# Mutating a minibinder against a DUF86 domain-containing protein

The target was a DUF86 domain-containing protein. Its site was a helical surface formed by residues near both ends of the chain, mixing hydrophobic and charged side chains.

Target sequence: MDREKIIKILSDIDKYLKDLEGRKIVSLGDLRNLEKYYACSMILFSLLNRVIDLGQEIVISKKFGMPSSYKDIFRLLYERRIVNKKNFEGLKKFVDLRNALSHEYYRADEKKIFDALQEIEQVEKFVSEAKNFLKKN

Starting 64-residue minibinder: SEPMRMMDVAIEILGPEDLVGFLRRQIPHARARVTGRNLPTTPAFVRQARRVIAESEREIAAAQ

Structure prediction before any mutation:
């Protein structure tokens, strides 16, 4: 296992979570401001890519299987009981959001972004469970 | 700063022996910034690099 790579990924996730918190998006109306919308969208996209990177690094280094998709990464972690069912379902929704955010001229619906921010604790939960797993293994 | 965040993560997930190894590898990179070998640099970057060295040395001592 490349622990320096995982430490870097975890460090980046912490930075992006703090950057998101610092944007102070407390209502759907805040996302009508284009600067807040694009900043929040860019931070979310970066965060969610690192969340996928974290899951993939665990799956590959522990040889849990060959994931066929980003969602399959989190299915493999769920089967190994690293994440529970609620967290797995939440992470699948974040993969869908990451995909929506990747389009050059497609704007993700502001409500989808706001709803994801209200569920950001599922990302924090995954990070906590990944850290617990990494301490033991 | 990024090095300080990485140190916090390392403290959380690494056992003592692996933590000391990680911190010892980090110190030379921070020292190069203090000496200007990684140009360009600013007084703020030098201050952060000095903090990284001091905190890494403290954590190495505590782990041993």
């Amino acid at each position: 296992m490349d622990r320096e790579k995982i430490i870097k990924i975890l460090s980046d996730i912490d930075k992006y979570l703090k950057d998101l918190e610092g944007r102070k998006i407390v209502s759907l109306g805040d996302l009508r401001n284009l600067e807040k919308y694009y900043a929040c969208s860019m931070i979310l996209f970066s965060l969610l890519n690192r969340v996928i990177d974290l899951g993939q690094e665990i799956v590959i280094s522990k040889k849990f299987g060959m994931p066929s998709s980003y969602k399959d990464i989190f299915r493999l972690l769920y089967e190994r009981r690293i994440v529970n069912k609620k967290n797995f379902e939440g992470l699948k929704k974040f993969v869908d959001l990451r995909n929506a955010l990747s389009h050059e001229y497609y704007r993700a619906d502001e409500k989808k972004i706001f709803d994801a921010l209200q569920e950001i604790e599922q990302v924090e939960k995954f990070v906590s469970e990944a850290k617990n797993f990494l301490k033991k293994n | 700063s990024e090095p300080m965040r990485m140190m916090d993560v390392a403290i959380e997930i690494l056992g003592p022996e692996d933590l000391v190894g990680f911190l010892r590898r980090q110190i030379p990179h921070a020292r190069a910034r203090v000496t200007g070998r990684n140009l360009p640099t600013t007084p703020a970057f030098v201050r952060q690099a000095r903090r990284v060295i001091a905190e890494s040395e403290r954590e190495i001592a505590a782990a041993q």

Nothing here was measured: all structures and effects on binding were computed predictions. Each mutant was built on and compared with the best design so far, called the template.

## 1. V9N

Scoring V9N suggested poorer predicted binding. In binder helix 1, Val9 had packed against target Ile7 and Leu10. Asn9 kept Leu10 and hydrogen-bonded to target Asp14 and Lys131, while the pose shifted and binder Arg5 reached target Ser11. The new hydrogen bonds apparently did not repay the lost hydrophobic packing.

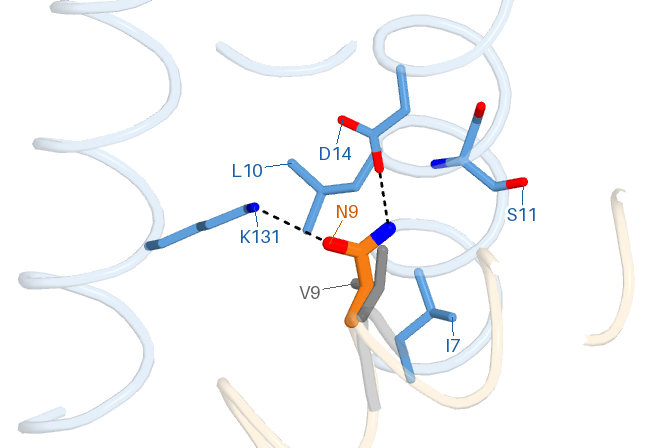
V9N beside target Ile7, Leu10, Ser11, Asp14 and Lys131, with the old side chain gray, the new one orange and target residues blue. These views use one predicted model apiece and draw its polar contacts as dashes; the text follows the consensus of the predictions, so the two can differ.

## 2. R5D+R25Y

The R5D+R25Y mutant was expected to bind far less tightly than the template. Binder Arg5 had rested against target Lys15, and Arg25 in helix 2 had formed a salt bridge with target Glu4. The mutant could not be placed reliably. Losing that bridge was a plausible cause, though neither mutation was tested alone.

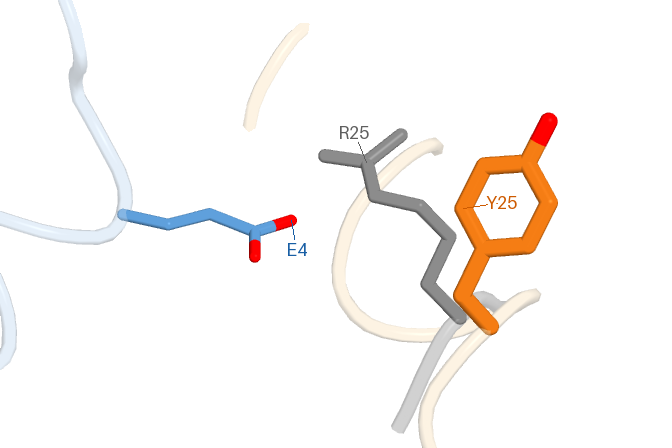
R25Y laid onto the template's pose, near target Glu4.

## 3. E2R+I13D

E2R+I13D came out as a large predicted impairment, with no dependable pose. Binder Glu2 had paired with target Lys8, and Ile13 had leaned on target Lys131. Arginine would face a like charge, while aspartate would remove a hydrophobic surface suited to the lysine's hydrocarbon stem. Either could have hurt.

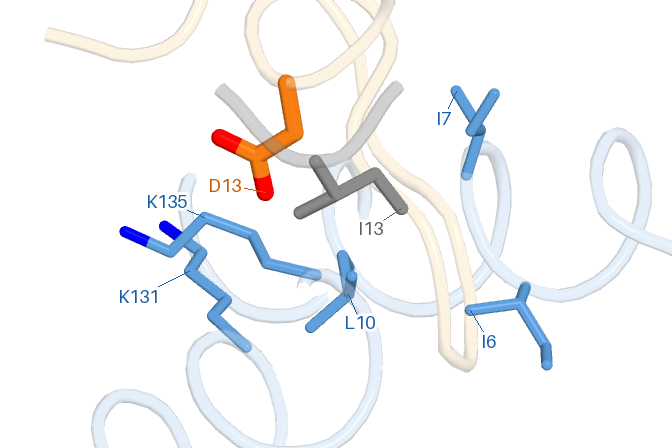
I13D laid onto the template's pose, among target Ile6, Ile7, Leu10, Lys131 and Lys135.

## 4. A10Y

Modelling A10Y suggested much poorer binding. Ala10 in binder helix 1 had only grazed target Ile7, and no convincing complex emerged with tyrosine. There was probably too little room for an aromatic ring.

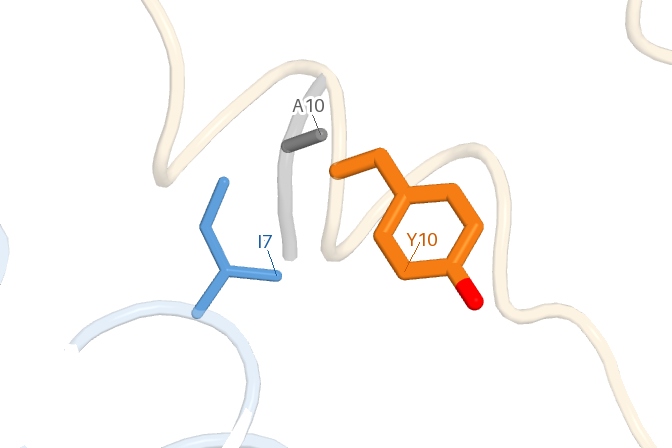
A10Y laid onto the template's pose, next to target Ile7.

## 5. H29R+R37D

The H29R+R37D mutant was predicted to bind more tightly and became the template. His29 in binder helix 2 had lacked a steady partner, whereas the longer, positive Arg29 formed a salt bridge with target Glu4. The pose shifted, and binder Val9 added packing against target Ser11. Loop position 37 made no lasting contact before or after, but the pair alone could not show which mutation mattered.

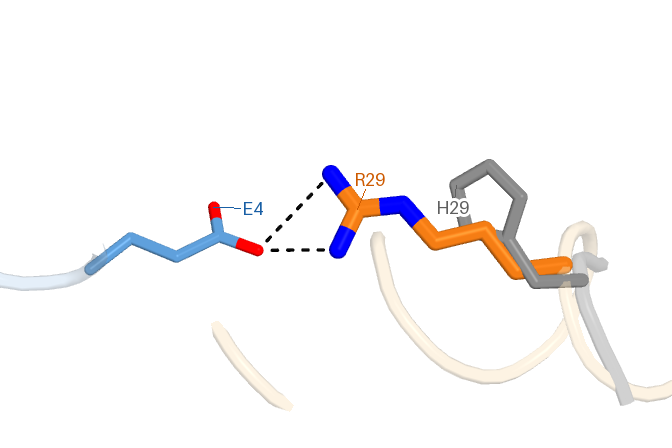
H29R with target Glu4.

## 6. E12Y+R25M

For E12Y+R25M, the prediction was a large impairment. Binder Glu12 and Arg25 had formed salt bridges with target Lys131 and Glu4, respectively. Neutral replacements could preserve neither, which may explain why no reliable pose was found.

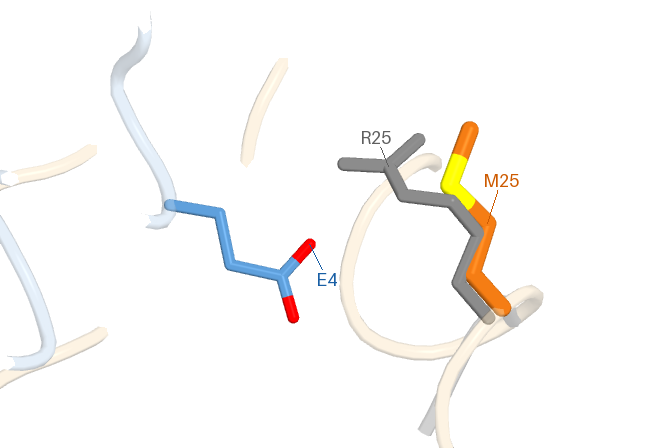
R25M laid onto the template's pose, near target Glu4.

## 7. R5E+F22I

Scoring R5E+F22I pointed to much poorer predicted binding, and the pose was uncertain. Binder Arg5 had contacted target Lys15, while Phe22 in helix 2 had covered target Glu4 and Ile7. Isoleucine lacks the ring's reach, although the charge reversal at position 5 may also have contributed.

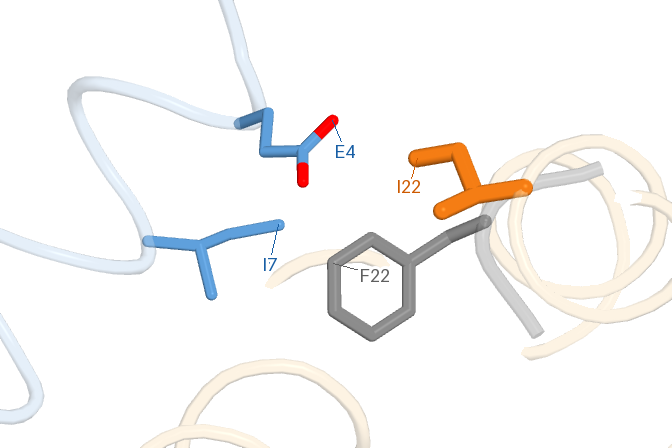
F22I laid onto the template's pose, beside target Glu4 and Ile7.

## 8. M6Q+A10D

The M6Q+A10D mutant was expected to bind far more weakly and gave no trustworthy pose. Binder Met6 had lain across target Ile7 and Lys8, with Ala10 one helical turn away. Surrounding Ile7 with an amide and a carboxylate would probably strip water from those groups without supplying good partners.

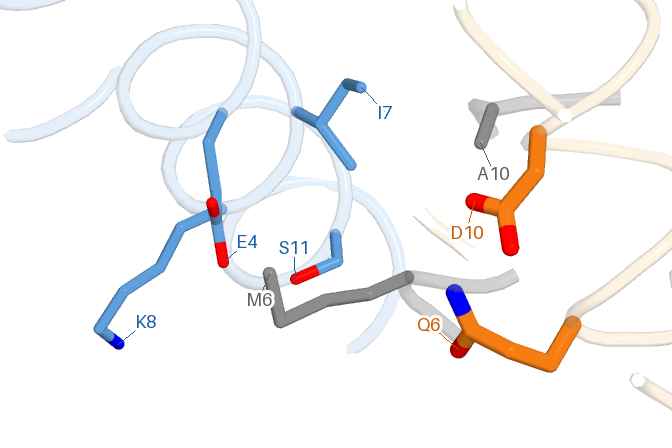
M6Q+A10D laid onto the template's pose, with target Glu4, Ile7, Lys8 and Ser11.

## 9. D8N+P40E

D8N+P40E was a predicted improvement and was carried forward. Neither binder position, in helices 1 and 3 respectively, held a steady target contact before or after. Elsewhere, binder Glu2 gained packing against target Lys8, and binder Ile13 against target Leu134. The benefit may therefore have been indirect.

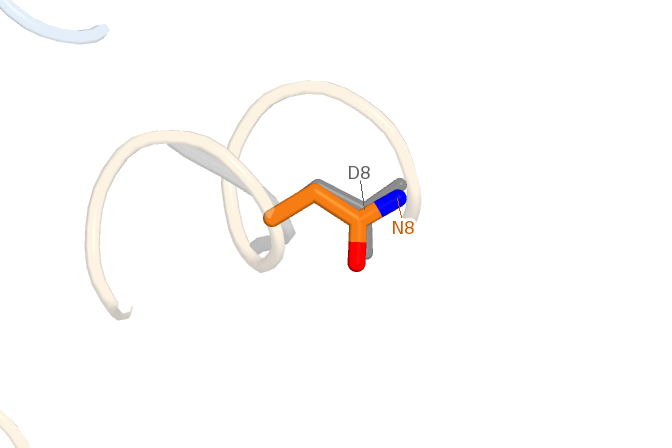
D8N, with no target residue close enough to draw.

## 10. V9I+I13A

Modelling V9I+I13A suggested far poorer binding, without a credible pose. Binder Val9 had fitted against target Ile7, Leu10 and Ser11, and binder Ile13 against target Ile7, Lys131 and Leu134. Both replacements were nonpolar, so the likely trouble was shape: crowding at position 9, a cavity at 13, or both.

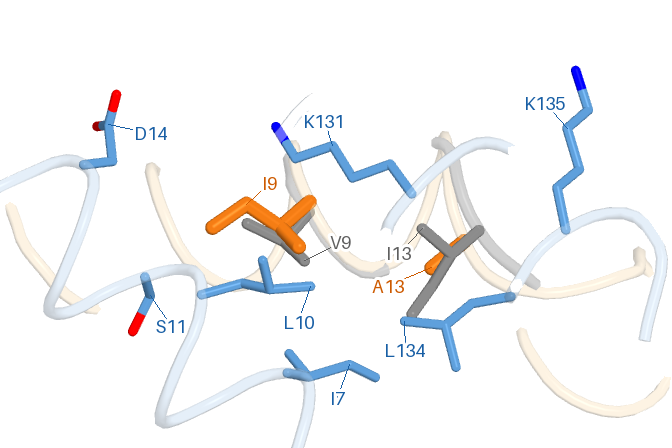
V9I+I13A laid onto the template's pose, among target residues including Ile7, Leu10, Ser11, Lys131 and Leu134.

## 11. D37R

The D37R mutant was predicted to bind less tightly than the template. Neither residue at this loop position engaged the target steadily, and binder Arg5 gained a hydrogen bond to the backbone of target Ser11, so contacts did not explain the loss. This single reversion did suggest that Asp37 had value of its own.

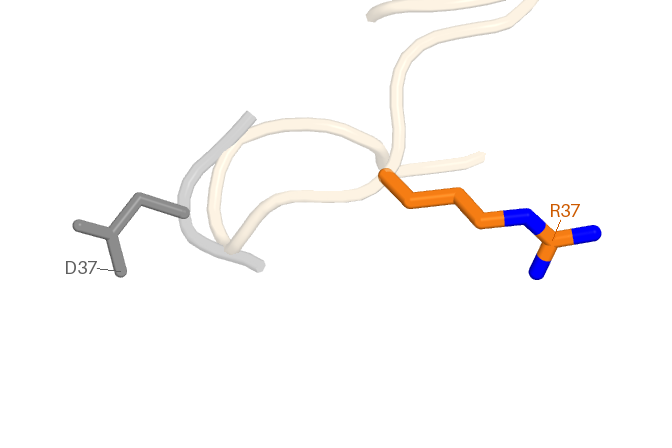
D37R with the old binder laid onto the new pose and no target residue near enough to draw.

## 12. V9T+A63R

V9T+A63R registered as a large predicted impairment. Binder Thr9 kept valine's contacts with target Ile7 and Leu10 but lost Ser11, while binder Ala10 gained packing against Ile7. Position 63 in helix 3 had no stable contact either way. A hydroxyl on the hydrophobic patch was the likelier culprit, consistent with V9N, but it was not isolated.

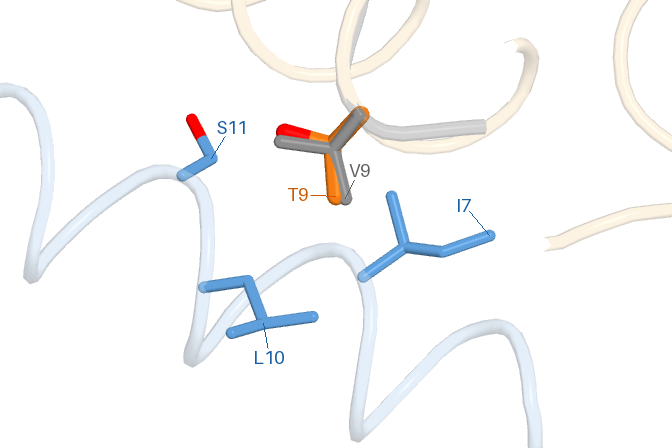
V9T beside target Ile7, Leu10 and Ser11.

## 13. R5Y+Q26R

Scoring R5Y+Q26R indicated much poorer predicted binding. Binder Tyr5 touched target Ser11 and Asp14 as well as arginine's old partner Lys15, and binder Met6 also reached Ser11. In helix 2, Gln26 had brushed target Glu4, whereas Arg26 found no steady partner. The contacts offered no clear explanation for so large a drop.

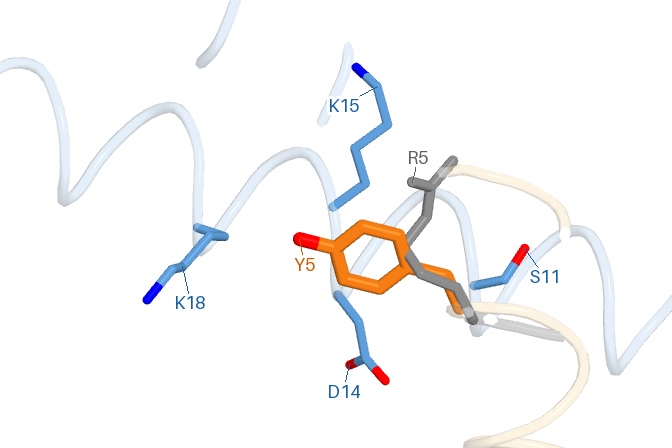
R5Y with target Ser11, Asp14, Lys15 and Lys18.

## 14. M4F+A63Q

The M4F+A63Q mutant was expected to bind about as well as the template, which was retained. These positions in binder helices 1 and 3 made no persistent target contact in either form. Binder Arg5 gained a hydrogen bond to the backbone of target Ser11, without evident benefit.

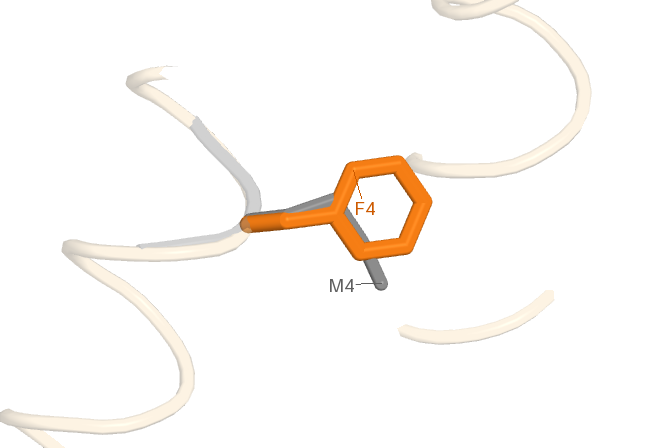
M4F, with no target residue close enough to draw.

## 15. P43R

P43R came out as a predicted improvement and became the template. Neither proline nor arginine at this helix 3 position contacted the target steadily, leaving the gain unexplained by the interface. Replacing proline might have favored the binder's own helix.

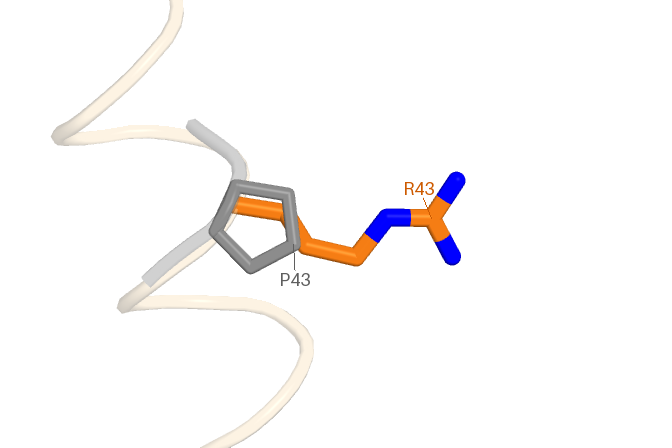
P43R, with no target residue near enough to show.

## 16. E12S+F22I

Modelling E12S+F22I suggested poorer binding. Binder Ser12 lost glutamate's packing and salt bridge with target Lys131, and Ile22 only skimmed target Arg3, Glu4 and Ile7, the last two of which Phe22 had covered. Binder Ile13 picked up target Leu10, while binder Glu2 lost its packing against target Lys8. Both replacements were probably too short.

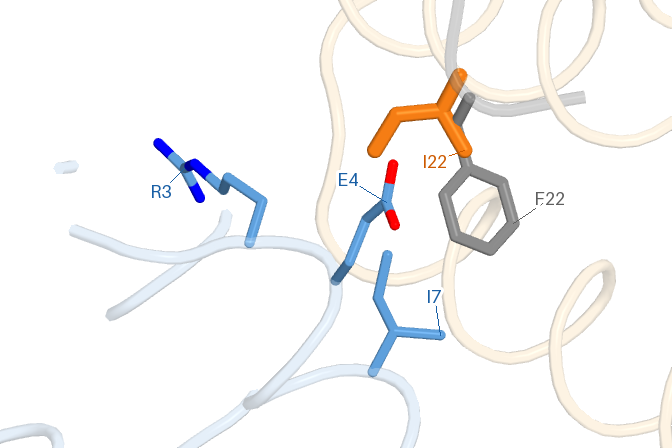
F22I beside target Arg3, Glu4 and Ile7.

## 17. E12K+Q26R

The E12K+Q26R mutant was predicted to bind less tightly. Binder Lys12 put a positive charge beside target Lys131, where Glu12 had made a salt bridge. Binder Gln26 had hydrogen-bonded to target Glu4 in this template, and Arg26 formed a salt bridge instead, apparently without offsetting the repulsion.

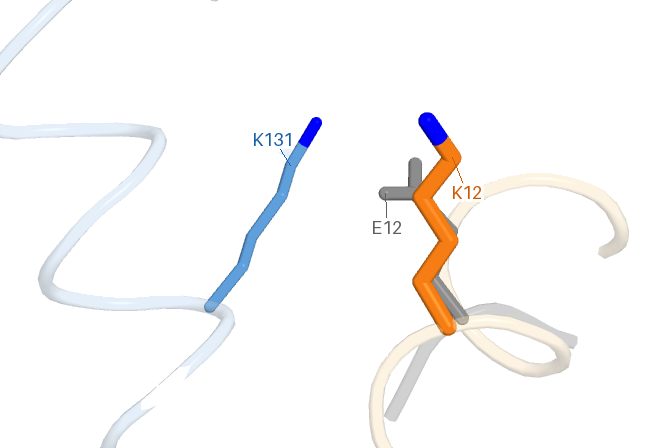
E12K next to target Lys131.

## 18. L14I+F22W

For L14I+F22W, the prediction was an impairment. Leu14 in the binder's loop had contacted target Arg3 and Ile7, but Ile14 kept only Arg3. Binder Trp22 retained phenylalanine's contact with Ile7 but lost target Glu4. Although binder Ile13 gained target Leu10, the altered branching, the larger ring or both seemed to fit less well.

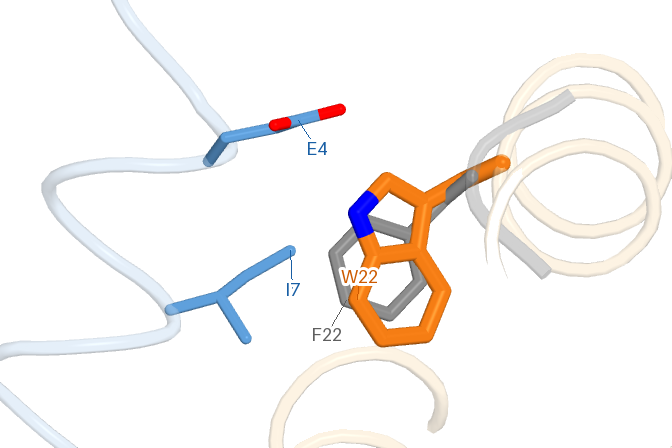
F22W with target Glu4 and Ile7.

## The best design and what the target wants

Mutant 15 was the best overall. It carried D8N+H29R+R37D+P40E+P43R and was predicted to bind far better than the start.

Final sequence: SEPMRMMNVAIEILGPEDLVGFLRRQIPRARARVTGDNLETTRAFVRQARRVIAESEREIAAAQ

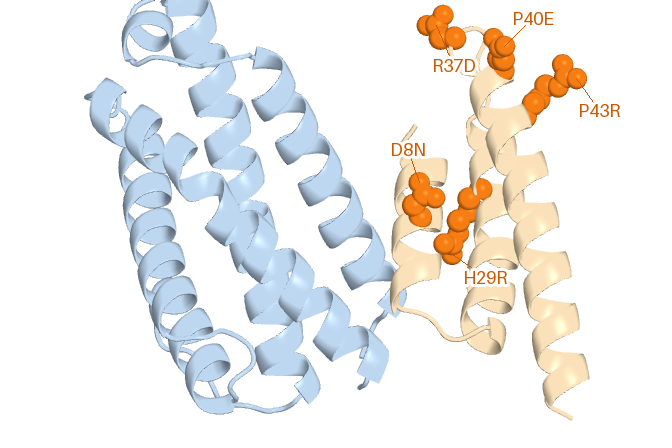
The final complex, with the target pale blue, the binder pale orange and side chains that differ from the start as orange spheres.

The predictions favored a closely fitted hydrophobic cluster around target Ile7, extending to Leu10 and Leu134. The binder supplied it through Met6, Val9, Ile13, Leu14 and Phe22, with a small Ala10 alongside. Around that cluster they favored complementary partners: binder Glu2 for target Lys8, binder Glu12 for target Lys131, and binder Arg25, Gln26 and Arg29 for target Glu4. Binder Arg5 was best left against target Lys15, though it was only changed in double mutants. Outside the interface, Asp37 and Arg43 were preferred for unclear reasons.

The predictions argued against polar residues in the cluster, bulk at position 10, reshaped hydrophobic side chains, and removal or reversal of the paired charges. Much of that evidence came from double mutants, so it supported the overall pattern more firmly than any one substitution.